The target is a YbjN domain-containing protein from Caulobacterales.

Target sequence: MPMTDLTPDQEAALLAALTDTCRAAGYVVEAIDRGLEVSGEDQDEGAFYLLPDHGWLQIRCLVLDHDDLDAARDLTALFETMARAQFRLIGCRFAFDPGTGLWLVEDLYPGFDPASVPTIMEQMAFIWSSLEDLFDAALEGTVPGDDAFDAAFDLEAGGAPN

Starting binder sequence: MTRAEELYREFRRENPDLPLDPQEEALAFYRYLKKELGLSFLETAFIRAAAREGLEAGDEEEYLAGVQRAIERIERRRARR

Modelled complex:
């Protein structure tokens, strides 16, 4: 069920706009088979992936890689933590792929503004930074209590009083 | 003086020919922080998000406060590991 099919010219224009705006924000942008890889300079580990599909844009970043998951004491704590964090999240979601790891994903509806993408990518990094301690505990087999989730999401919101 | 303020002063001293445009200067500062603190890609993106409001407002105090909050979060996490 394609919602919107872009012409080749329209798709090329979208990719060019995404490339221009991410490069203007200081990122390295490389074309890949299904979209764009957005990374830092100096051979950084990590990237955002910008994957257009039928006019949508999917933004992905890997937050726990294969090695992190292999070190996990028990995946049950990890998946419970993921589900409880997901219940509180607005705008993005977790996606688990056993071959690569745990991802944060955001889907932008067709007609999105390409100029907003660098801000959205950075907000996804902010969200993950706010949740890292919860996931560190989960990887060691401990599910945090509700107060820890509430505190993490107060920090992530940034708009809470003080 | 906060850690962010100390790093910013050192950055300015080591880079006397910085761009006049605040956005371009900020990109140079984030590259400096990445090198000095050994930041990962996501950690650098996090600092940029934390500093954005101050930078867009042209408010140096708020900009550096955002950088400081992000640095404190990163260093606190690293101390636990």
């Amino acid at each position: 069920m394609p919602m919107t099919d872009l012409t080749p010219d329209q798709e090329a224009a979208l990719l060019a706009a995404l490339t221009d705006t991410c490069r203007a924000a200081g990122y390295v942008v490389e074309a890949i088979d299904r979209g764009l890889e957005v990374s830092g300079e100096d051979q950084d580990e990590g990237a955002f992936y910008l994957l257009p599909d039928h006019g949508w844009l999917q933004i992905r970043c890997l937050v726990l890689d294969h090695d992190d998951l292999d070190a996990a004491r028990d995946l049950t704590a990890l998946f419970e933590t993921m589900a409880r964090a997901q219940f509180r999240l607005i705008g993005c979601r977790f996606a688990f792929d056993p071959g690569t790891g745990l991802w944060l994903v955001e889907d932008l509806y067709p007609g999105f503004d390409p100029a907003s993408v660098p801000t959205i990518m950075e907000q996804m990094a902010f969200i993950w930074s706010s949740l890292e301690d919860l996931f560190d505990a989960a990887l060691e087999g401990t599910v945090p209590g509700d107060d820890a989730f509430d505190a993490a999401f107060d920090l992530e919101a940034g708009g809470a009083p003080n | 003086m906060t850690r962010a303020e100390e790093l910013y002063r050192e950055f300015r001293r080591e880079n006397p020919d910085l761009p006049l445009d605040p956005q371009e200067e900020a990109l140079a500062f984030y590259r400096y922080l990445k090198k000095e603190l050994g930041l990962s890609f996501l950690e650098t993106a996090f600092i940029r998000a934390a500093a954005r409001e101050g930078l867009e407002a042209g408010d140096e105090e708020e900009y550096l406060a955002g950088v400081q909050r992000a640095i404190e979060r990163i260093e606190r996490r690293r101390a636990r590991r």

All structures and binding outcomes here are computer predictions, not measurements.

## Round 1: Glu60Leu/Gln68Asn/Arg73Lys

Problem: Is the Glu60Leu/Gln68Asn/Arg73Lys variant predicted to bind less well than the starting binder, the initial reference?

Solution: No, it is predicted to bind better and becomes the reference. All three mutations lie in the binder's helix 4. Arg73 only grazes target Ser129, Ser130 and Leu155, whereas the shorter lysine settles against Ser129. Positions 60 and 68 make no lasting target contact before or after, but no single mutation can be credited.

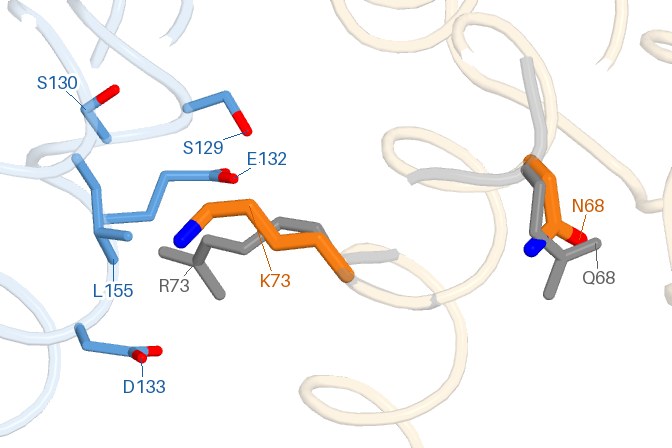
Arg73Lys/Gln68Asn, with old side chains in gray, new ones in orange, and target residues including Ser129 and Leu155 in blue. These views use one predicted model apiece and draw its polar contacts as dashes; the text counts only contacts that most of the models share.

## Round 2: Phe41Ile/Arg48Tyr/Arg77Ile

Problem: Will Phe41Ile/Arg48Tyr/Arg77Ile let the binder engage the target more strongly in the model?

Solution: No, predicted binding is far weaker. In the reference, helix 3's Phe41 nestles among target residues including Tyr27 and Phe48, while binder Arg48 and Arg77 form salt bridges with target Glu122 and Glu132, respectively. The variant loses that ring and both charges, and cannot be placed reliably. Each mutation's share is unknown.

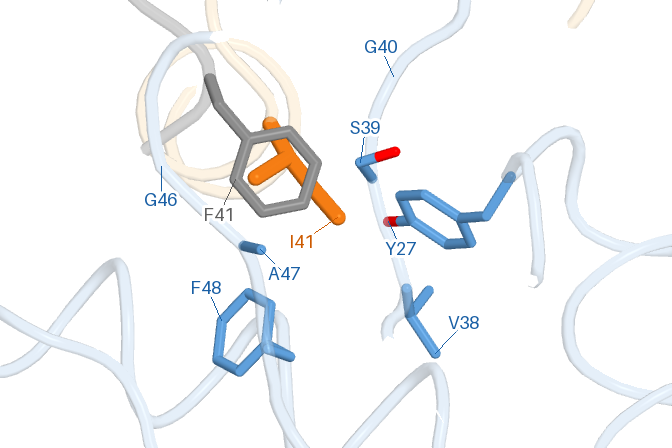
Phe41Ile beside target Tyr27, Ser39, Ala47 and Phe48.

## Round 3: Ala49Phe

Problem: What is the expected affinity change for Ala49Phe?

Solution: A decrease is expected. Binder Ala49, in helix 3, rests against target Glu122 and Phe126. Phenylalanine keeps both contacts and also reaches target Thr119 and Gln123. Touching more residues need not help, and the ring may crowd a spot that suits a methyl group.

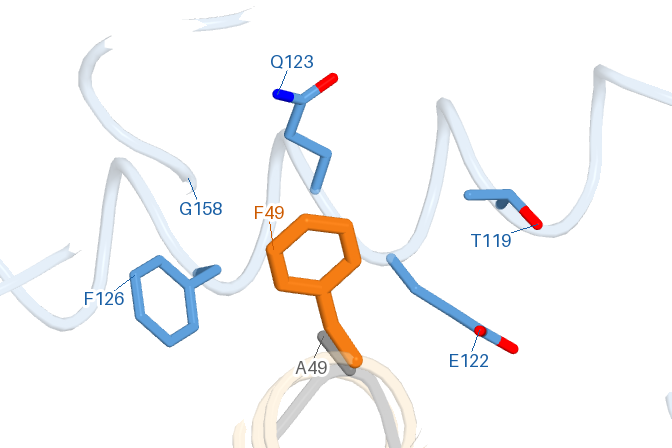
Ala49Phe with target Thr119, Glu122, Gln123 and Phe126.

## Round 4: Arg48Pro

Problem: Does Arg48Pro leave predicted binding unchanged?

Solution: No, predicted binding drops sharply. From helix 3, binder Arg48 hydrogen-bonds to the target's Ala25 backbone, lies against its Tyr27 and pairs with its Glu122. Proline lacks the reach, charge and hydrogen-bond donors for this, and may also distort the helix. No convincing complex emerges.

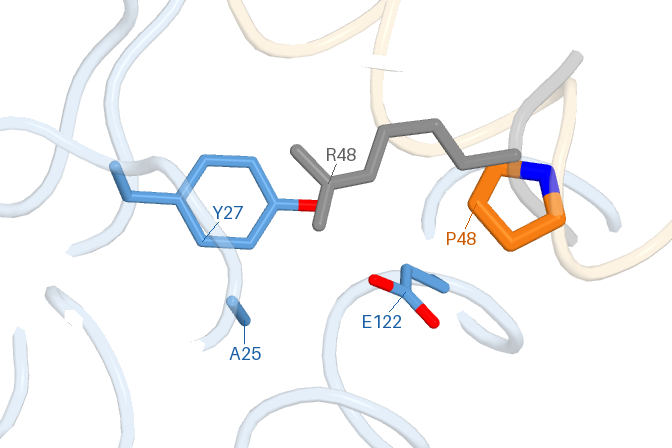
Arg48Pro with target Ala25, Tyr27 and Glu122.

## Round 5: Phe46Tyr

Problem: Is the Phe46Tyr variant predicted to bind less well than the reference?

Solution: Yes, far less well in the model. Binder Phe46, in helix 3, contacts target Ala125, Phe126 and Ser129. Tyrosine keeps the latter two but loses Ala125. Its added hydroxyl may be hard to bury, nudging the ring out of position.

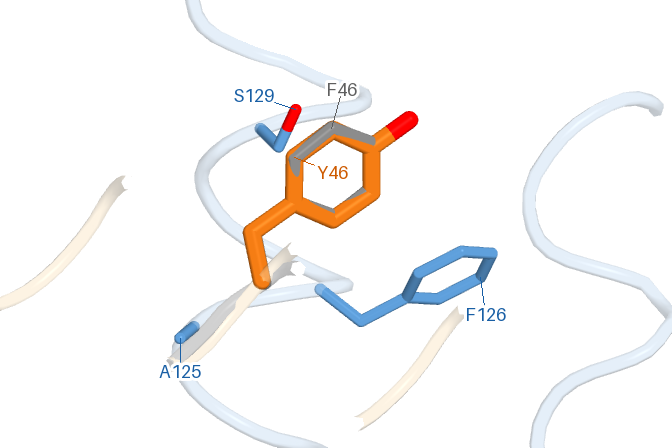
Phe46Tyr beside target Ala125, Phe126 and Ser129.

## Round 6: Arg48Asn

Problem: Will Arg48Asn strengthen the binder's modelled hold on the target?

Solution: No, the modelled hold is much weaker, with no reliable bound arrangement. Asparagine can donate hydrogen bonds, but it is neutral and probably too short to span target Ala25, Tyr27 and Glu122. Alongside the proline result, this suggests that arginine's length and charge matter here.

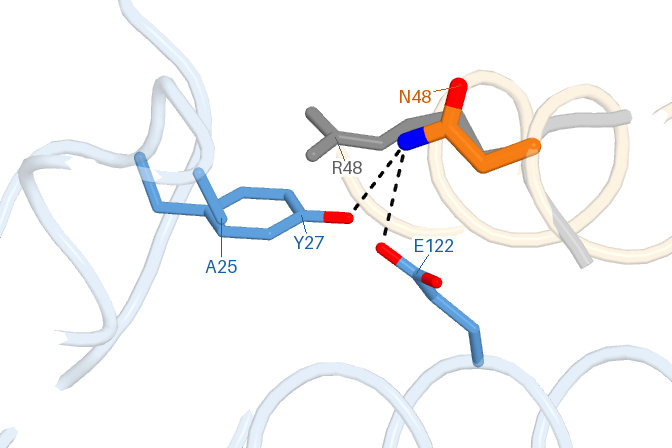
Arg48Asn with target Ala25, Tyr27 and Glu122.

## Round 7: Arg80Tyr

Problem: What affinity change is expected from Arg80Tyr?

Solution: None to speak of is expected, and the reference stays. Binder Arg80, at the end of helix 4, forms a salt bridge with target Asp133, while tyrosine finds no steady partner. The bridge seems dispensable, perhaps because it lies near a mobile chain end.

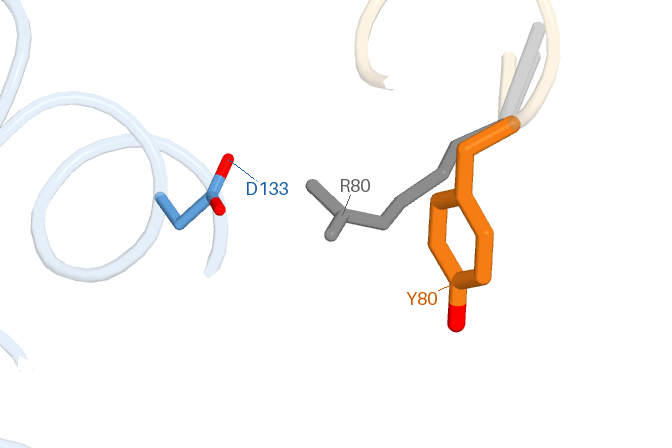
Arg80Tyr with target Asp133.

## Round 8: Arg52Lys

Problem: Does Arg52Lys leave computed binding as it is?

Solution: No, computed binding falls steeply. Binder Arg52, in helix 3, leans on target Thr119. Lysine keeps the charge and the contact, even adding a hydrogen bond to Thr119, but binder Phe46 loses touch with target Ala125. That echoes round 5, though the contacts do not fully explain so large a drop.

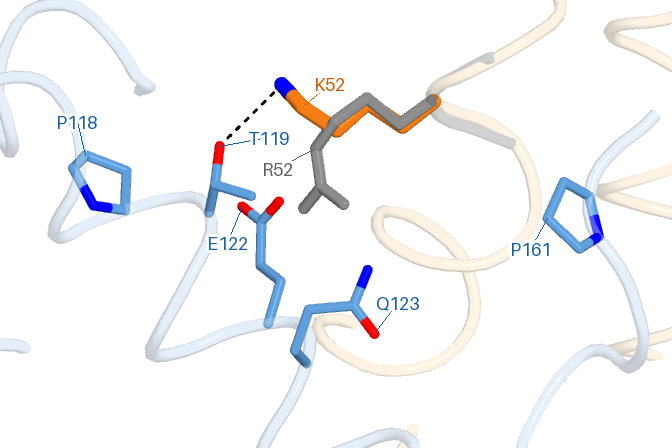
Arg52Lys near target Thr119, Glu122 and Gln123.

## Round 9: Lys73Leu

Problem: Is the Lys73Leu variant expected to bind less well than the reference?

Solution: No, it is expected to bind better and becomes the reference. In helix 4, Lys73 rests on target Ser129, whereas leucine merely brushes target Ser129, Asp133 and Leu155. The gains appear nearby: binder Arg77 hydrogen-bonds to the target's Ser129 backbone, and binder Arg80 and Arg81 add salt bridges to target Asp136 and Glu132, respectively. Leucine, a good helix former, may help position these arginines.

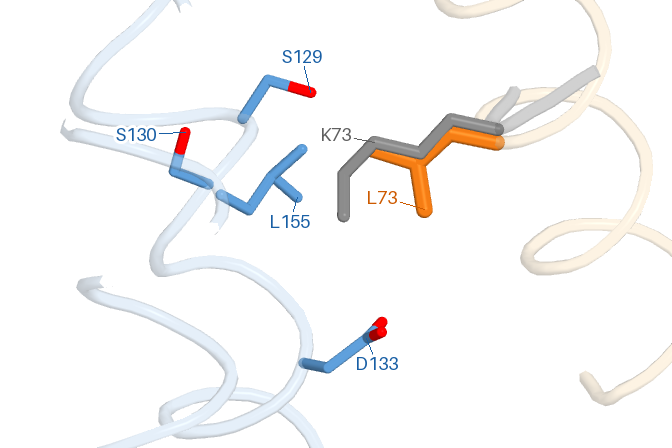
Lys73Leu with target Ser129, Ser130, Asp133 and Leu155.

## Round 10: Arg31Trp/Leu73Phe/Arg77Pro

Problem: Will Arg31Trp/Leu73Phe/Arg77Pro give stronger predicted engagement?

Solution: No, predicted engagement is far weaker. In helix 2, Trp31 touches target Glu41 and Asp42 but loses arginine's salt bridge to Glu41. Binder Phe73 lies against target Ser129 and Leu155. Pro77 gives up arginine's bonds to target Ser129, Glu132 and Asp133, and may kink helix 4. Elsewhere in the binder, Lys34 and Arg76 gain salt bridges, Arg80 and Arg81 shed some, and Ala50 leaves target Phe126. Proline is a plausible cause, but it is not tested alone.

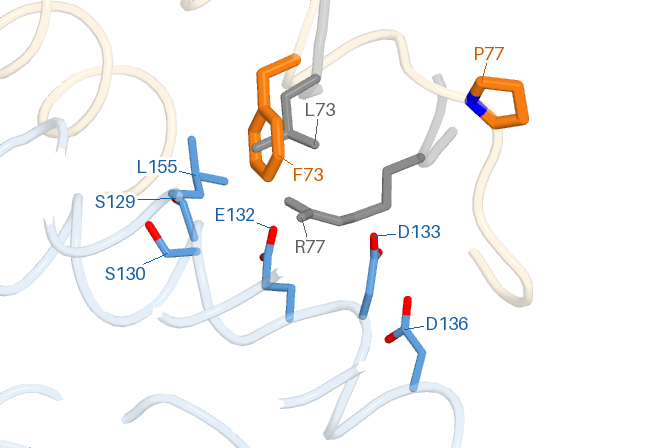
Leu73Phe/Arg77Pro with target Ser129, Glu132, Asp133 and Leu155.

## Round 11: Lys34Met/Leu42Lys/Arg48Ala

Problem: How is affinity expected to change with Lys34Met/Leu42Lys/Arg48Ala?

Solution: A large decrease is expected, and the binder's placement becomes uncertain. Lys34, in helix 2, only skims target Glu41, so the helix 3 mutations seem likelier causes. Leu42Lys puts a charge where leucine meets target Phe48, and Arg48Ala removes the side chain linking target Ala25, Tyr27 and Glu122.

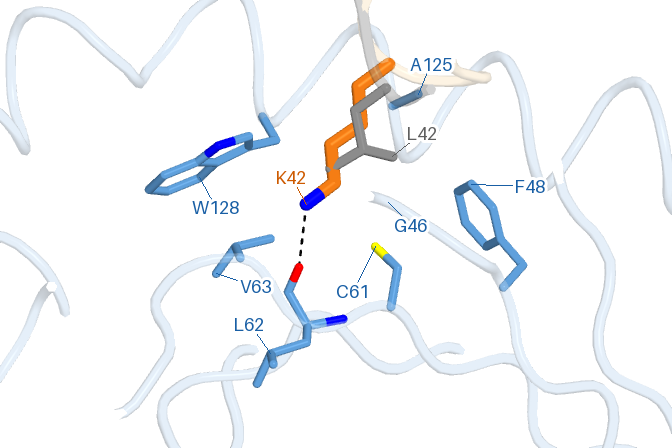
Leu42Lys near target Phe48, Leu62, Val63 and Trp128.

## Round 12: Arg52Glu

Problem: Is predicted binding unchanged by Arg52Glu?

Solution: No, predicted binding goes down. Arginine's contact with target Thr119 disappears, and the new glutamate sits close to target Glu122. Repulsion between the two negative charges probably contributes.

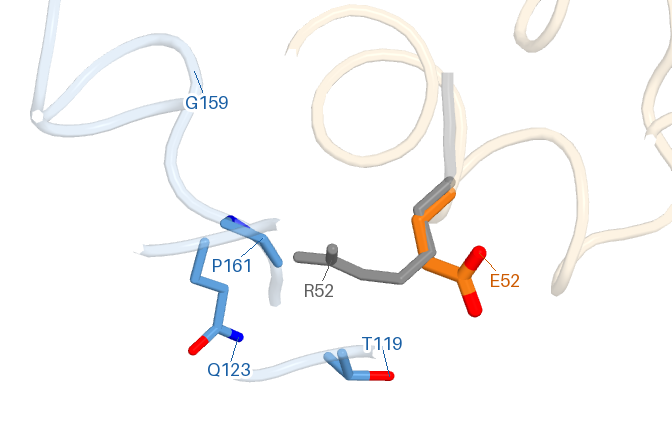
Arg52Glu with target Thr119, Gln123 and Pro161.

## Round 13: Ala50His

Problem: Does the Ala50His variant bind less well than the reference in the model?

Solution: Yes, it is predicted to bind far less well, with no trustworthy fit to the target. Binder Ala50, in helix 3, sits against target Phe126. The larger, more polar histidine probably has too little room there.

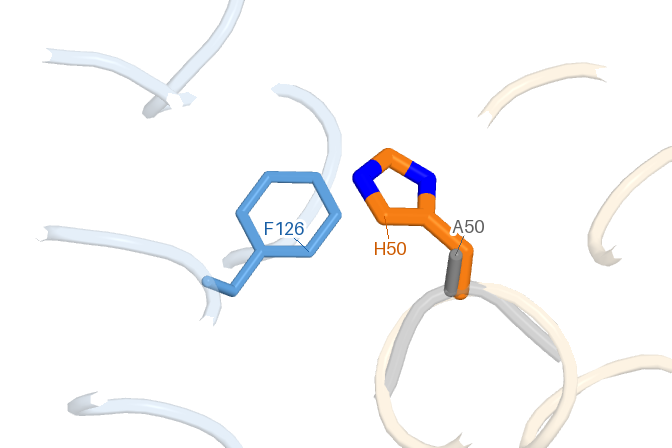
Ala50His, laid onto the reference's pose, beside target Phe126.

## Round 14: Ala49Thr

Problem: Will Ala49Thr tighten predicted binding?

Solution: No, predicted binding is much weaker, and no dependable complex results. Threonine branches close to the backbone, which may strain helix 3 and obstruct its approach to target Glu122 and Phe126. The bigger phenylalanine costs less in round 3, so size alone is unlikely to be the explanation.

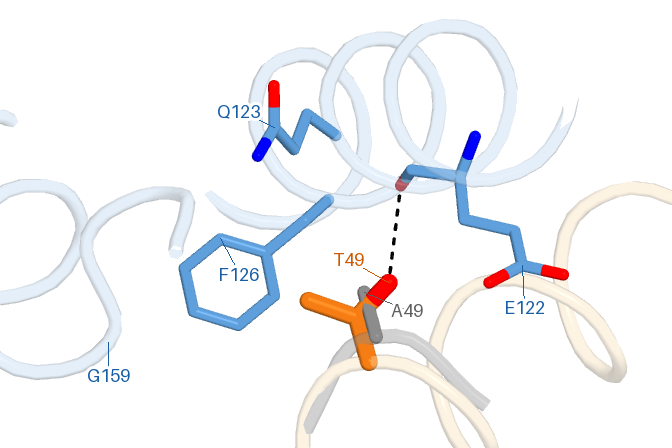
Ala49Thr with target Glu122, Gln123 and Phe126.

## Round 15: Phe41Leu

Problem: What is the expected affinity change for Phe41Leu?

Solution: Hardly any is expected, so the reference keeps Phe41. Leucine retains contact with target Tyr27, Ser39, Ala47 and Phe48 but loses Gly40 and Gly46, while binder Leu42 gains target Ala125. Hydrophobic bulk appears to matter more here than an aromatic ring.

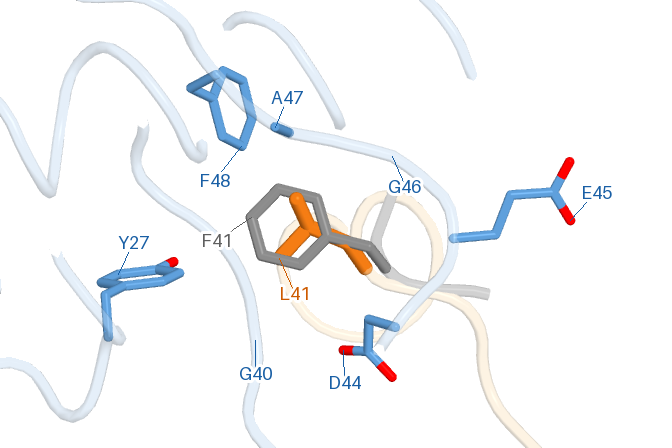
Phe41Leu among target Tyr27, Gly40, Ala47 and Phe48.

## Round 16: Leu27Gln/Leu42Glu/Ala49Ser

Problem: Does Leu27Gln/Leu42Glu/Ala49Ser leave modelled binding unchanged?

Solution: No, modelled binding falls greatly, and the binder shifts. In helix 2, Gln27 trades leucine's packing against target Ala25 for a hydrogen bond to its backbone. Binder Glu42 leaves target Phe48 for Ala125 and Ser129, while binder Ser49 gains a backbone hydrogen bond to target Glu122 but loses Phe126. The binder's Lys34 and Arg52 add polar contacts, and its Phe41 and Phe46 lose some packing. The polar gains apparently cannot replace the nonpolar fit, though no mutation is isolated.

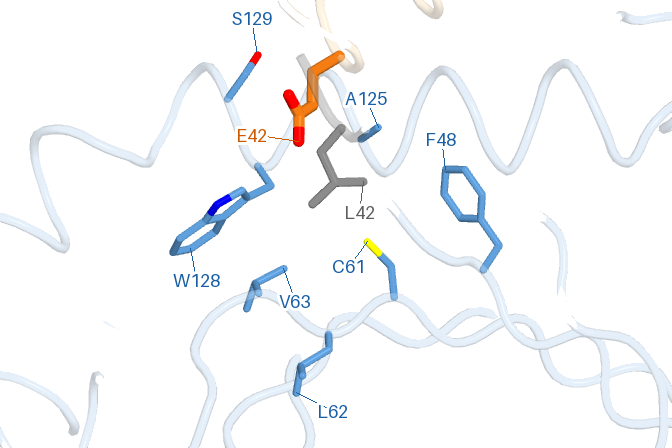
Leu42Glu with target Phe48, Ala125, Trp128 and Ser129.

## Round 17: Leu42Arg

Problem: Is the Leu42Arg variant predicted to bind less well than the reference?

Solution: Yes, far less well in the model, which finds no clear binding position. Binder Leu42 meets target Phe48, near the target's Leu62, Val63 and Trp128. This hydrophobic patch probably resists a charged side chain, consistent with the lysine and glutamate combinations in rounds 11 and 16.

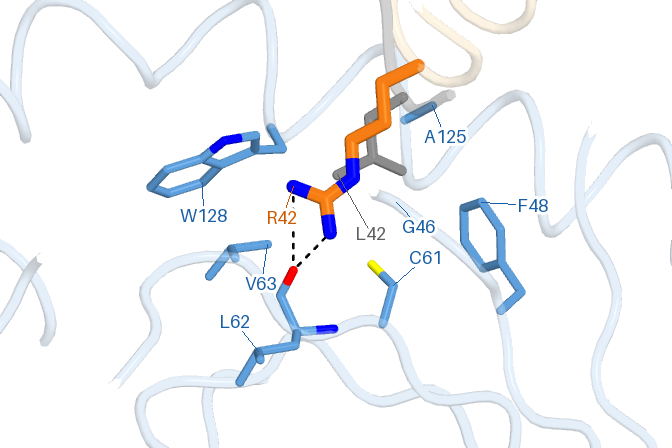
Leu42Arg near target Phe48, Leu62, Val63 and Trp128.

## What the predictions favor

The best design comes from round 9. It carries Glu60Leu/Gln68Asn/Arg73Leu relative to the start and is predicted to bind far better, with a confidently modelled interface.

Final binder sequence: MTRAEELYREFRRENPDLPLDPQEEALAFYRYLKKELGLSFLETAFIRAAAREGLEAGDLEEYLAGVNRAIELIERRRARR

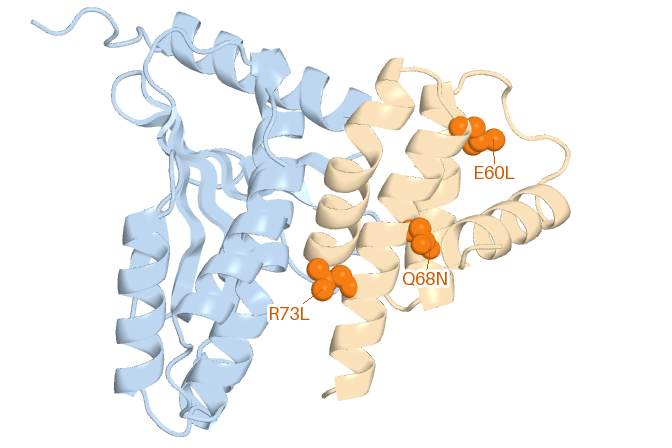
The final complex, with the target pale blue, the binder pale orange and side chains that differ from the start as orange spheres.

The predictions favor keeping the binder's helix 3 as the core of the interface. That means phenylalanine or leucine at 41, leucine at 42 and phenylalanine at 46 for nonpolar packing, with small alanines at 49 and 50 against target Phe126. Arginine is preferred at 48, linking target Ala25, Tyr27 and Glu122, and at 52, where even lysine fares poorly.

Around this core, the best design keeps Leu27 against target Ala25 and Gly26, and Arg31 paired with target Glu41, though neither is tested alone. Binder Arg77, Arg80 and Arg81 meet the target's acidic Glu132, Asp133 and Asp136, apparently helped by Leu73. Arg80 looks replaceable, at least while 73 is lysine.

The predictions disfavor charge at binder position 42, a hydroxyl on the ring at 46, larger or branched side chains at 49 and 50, an acidic residue at 52, and probably proline within the contacting helices.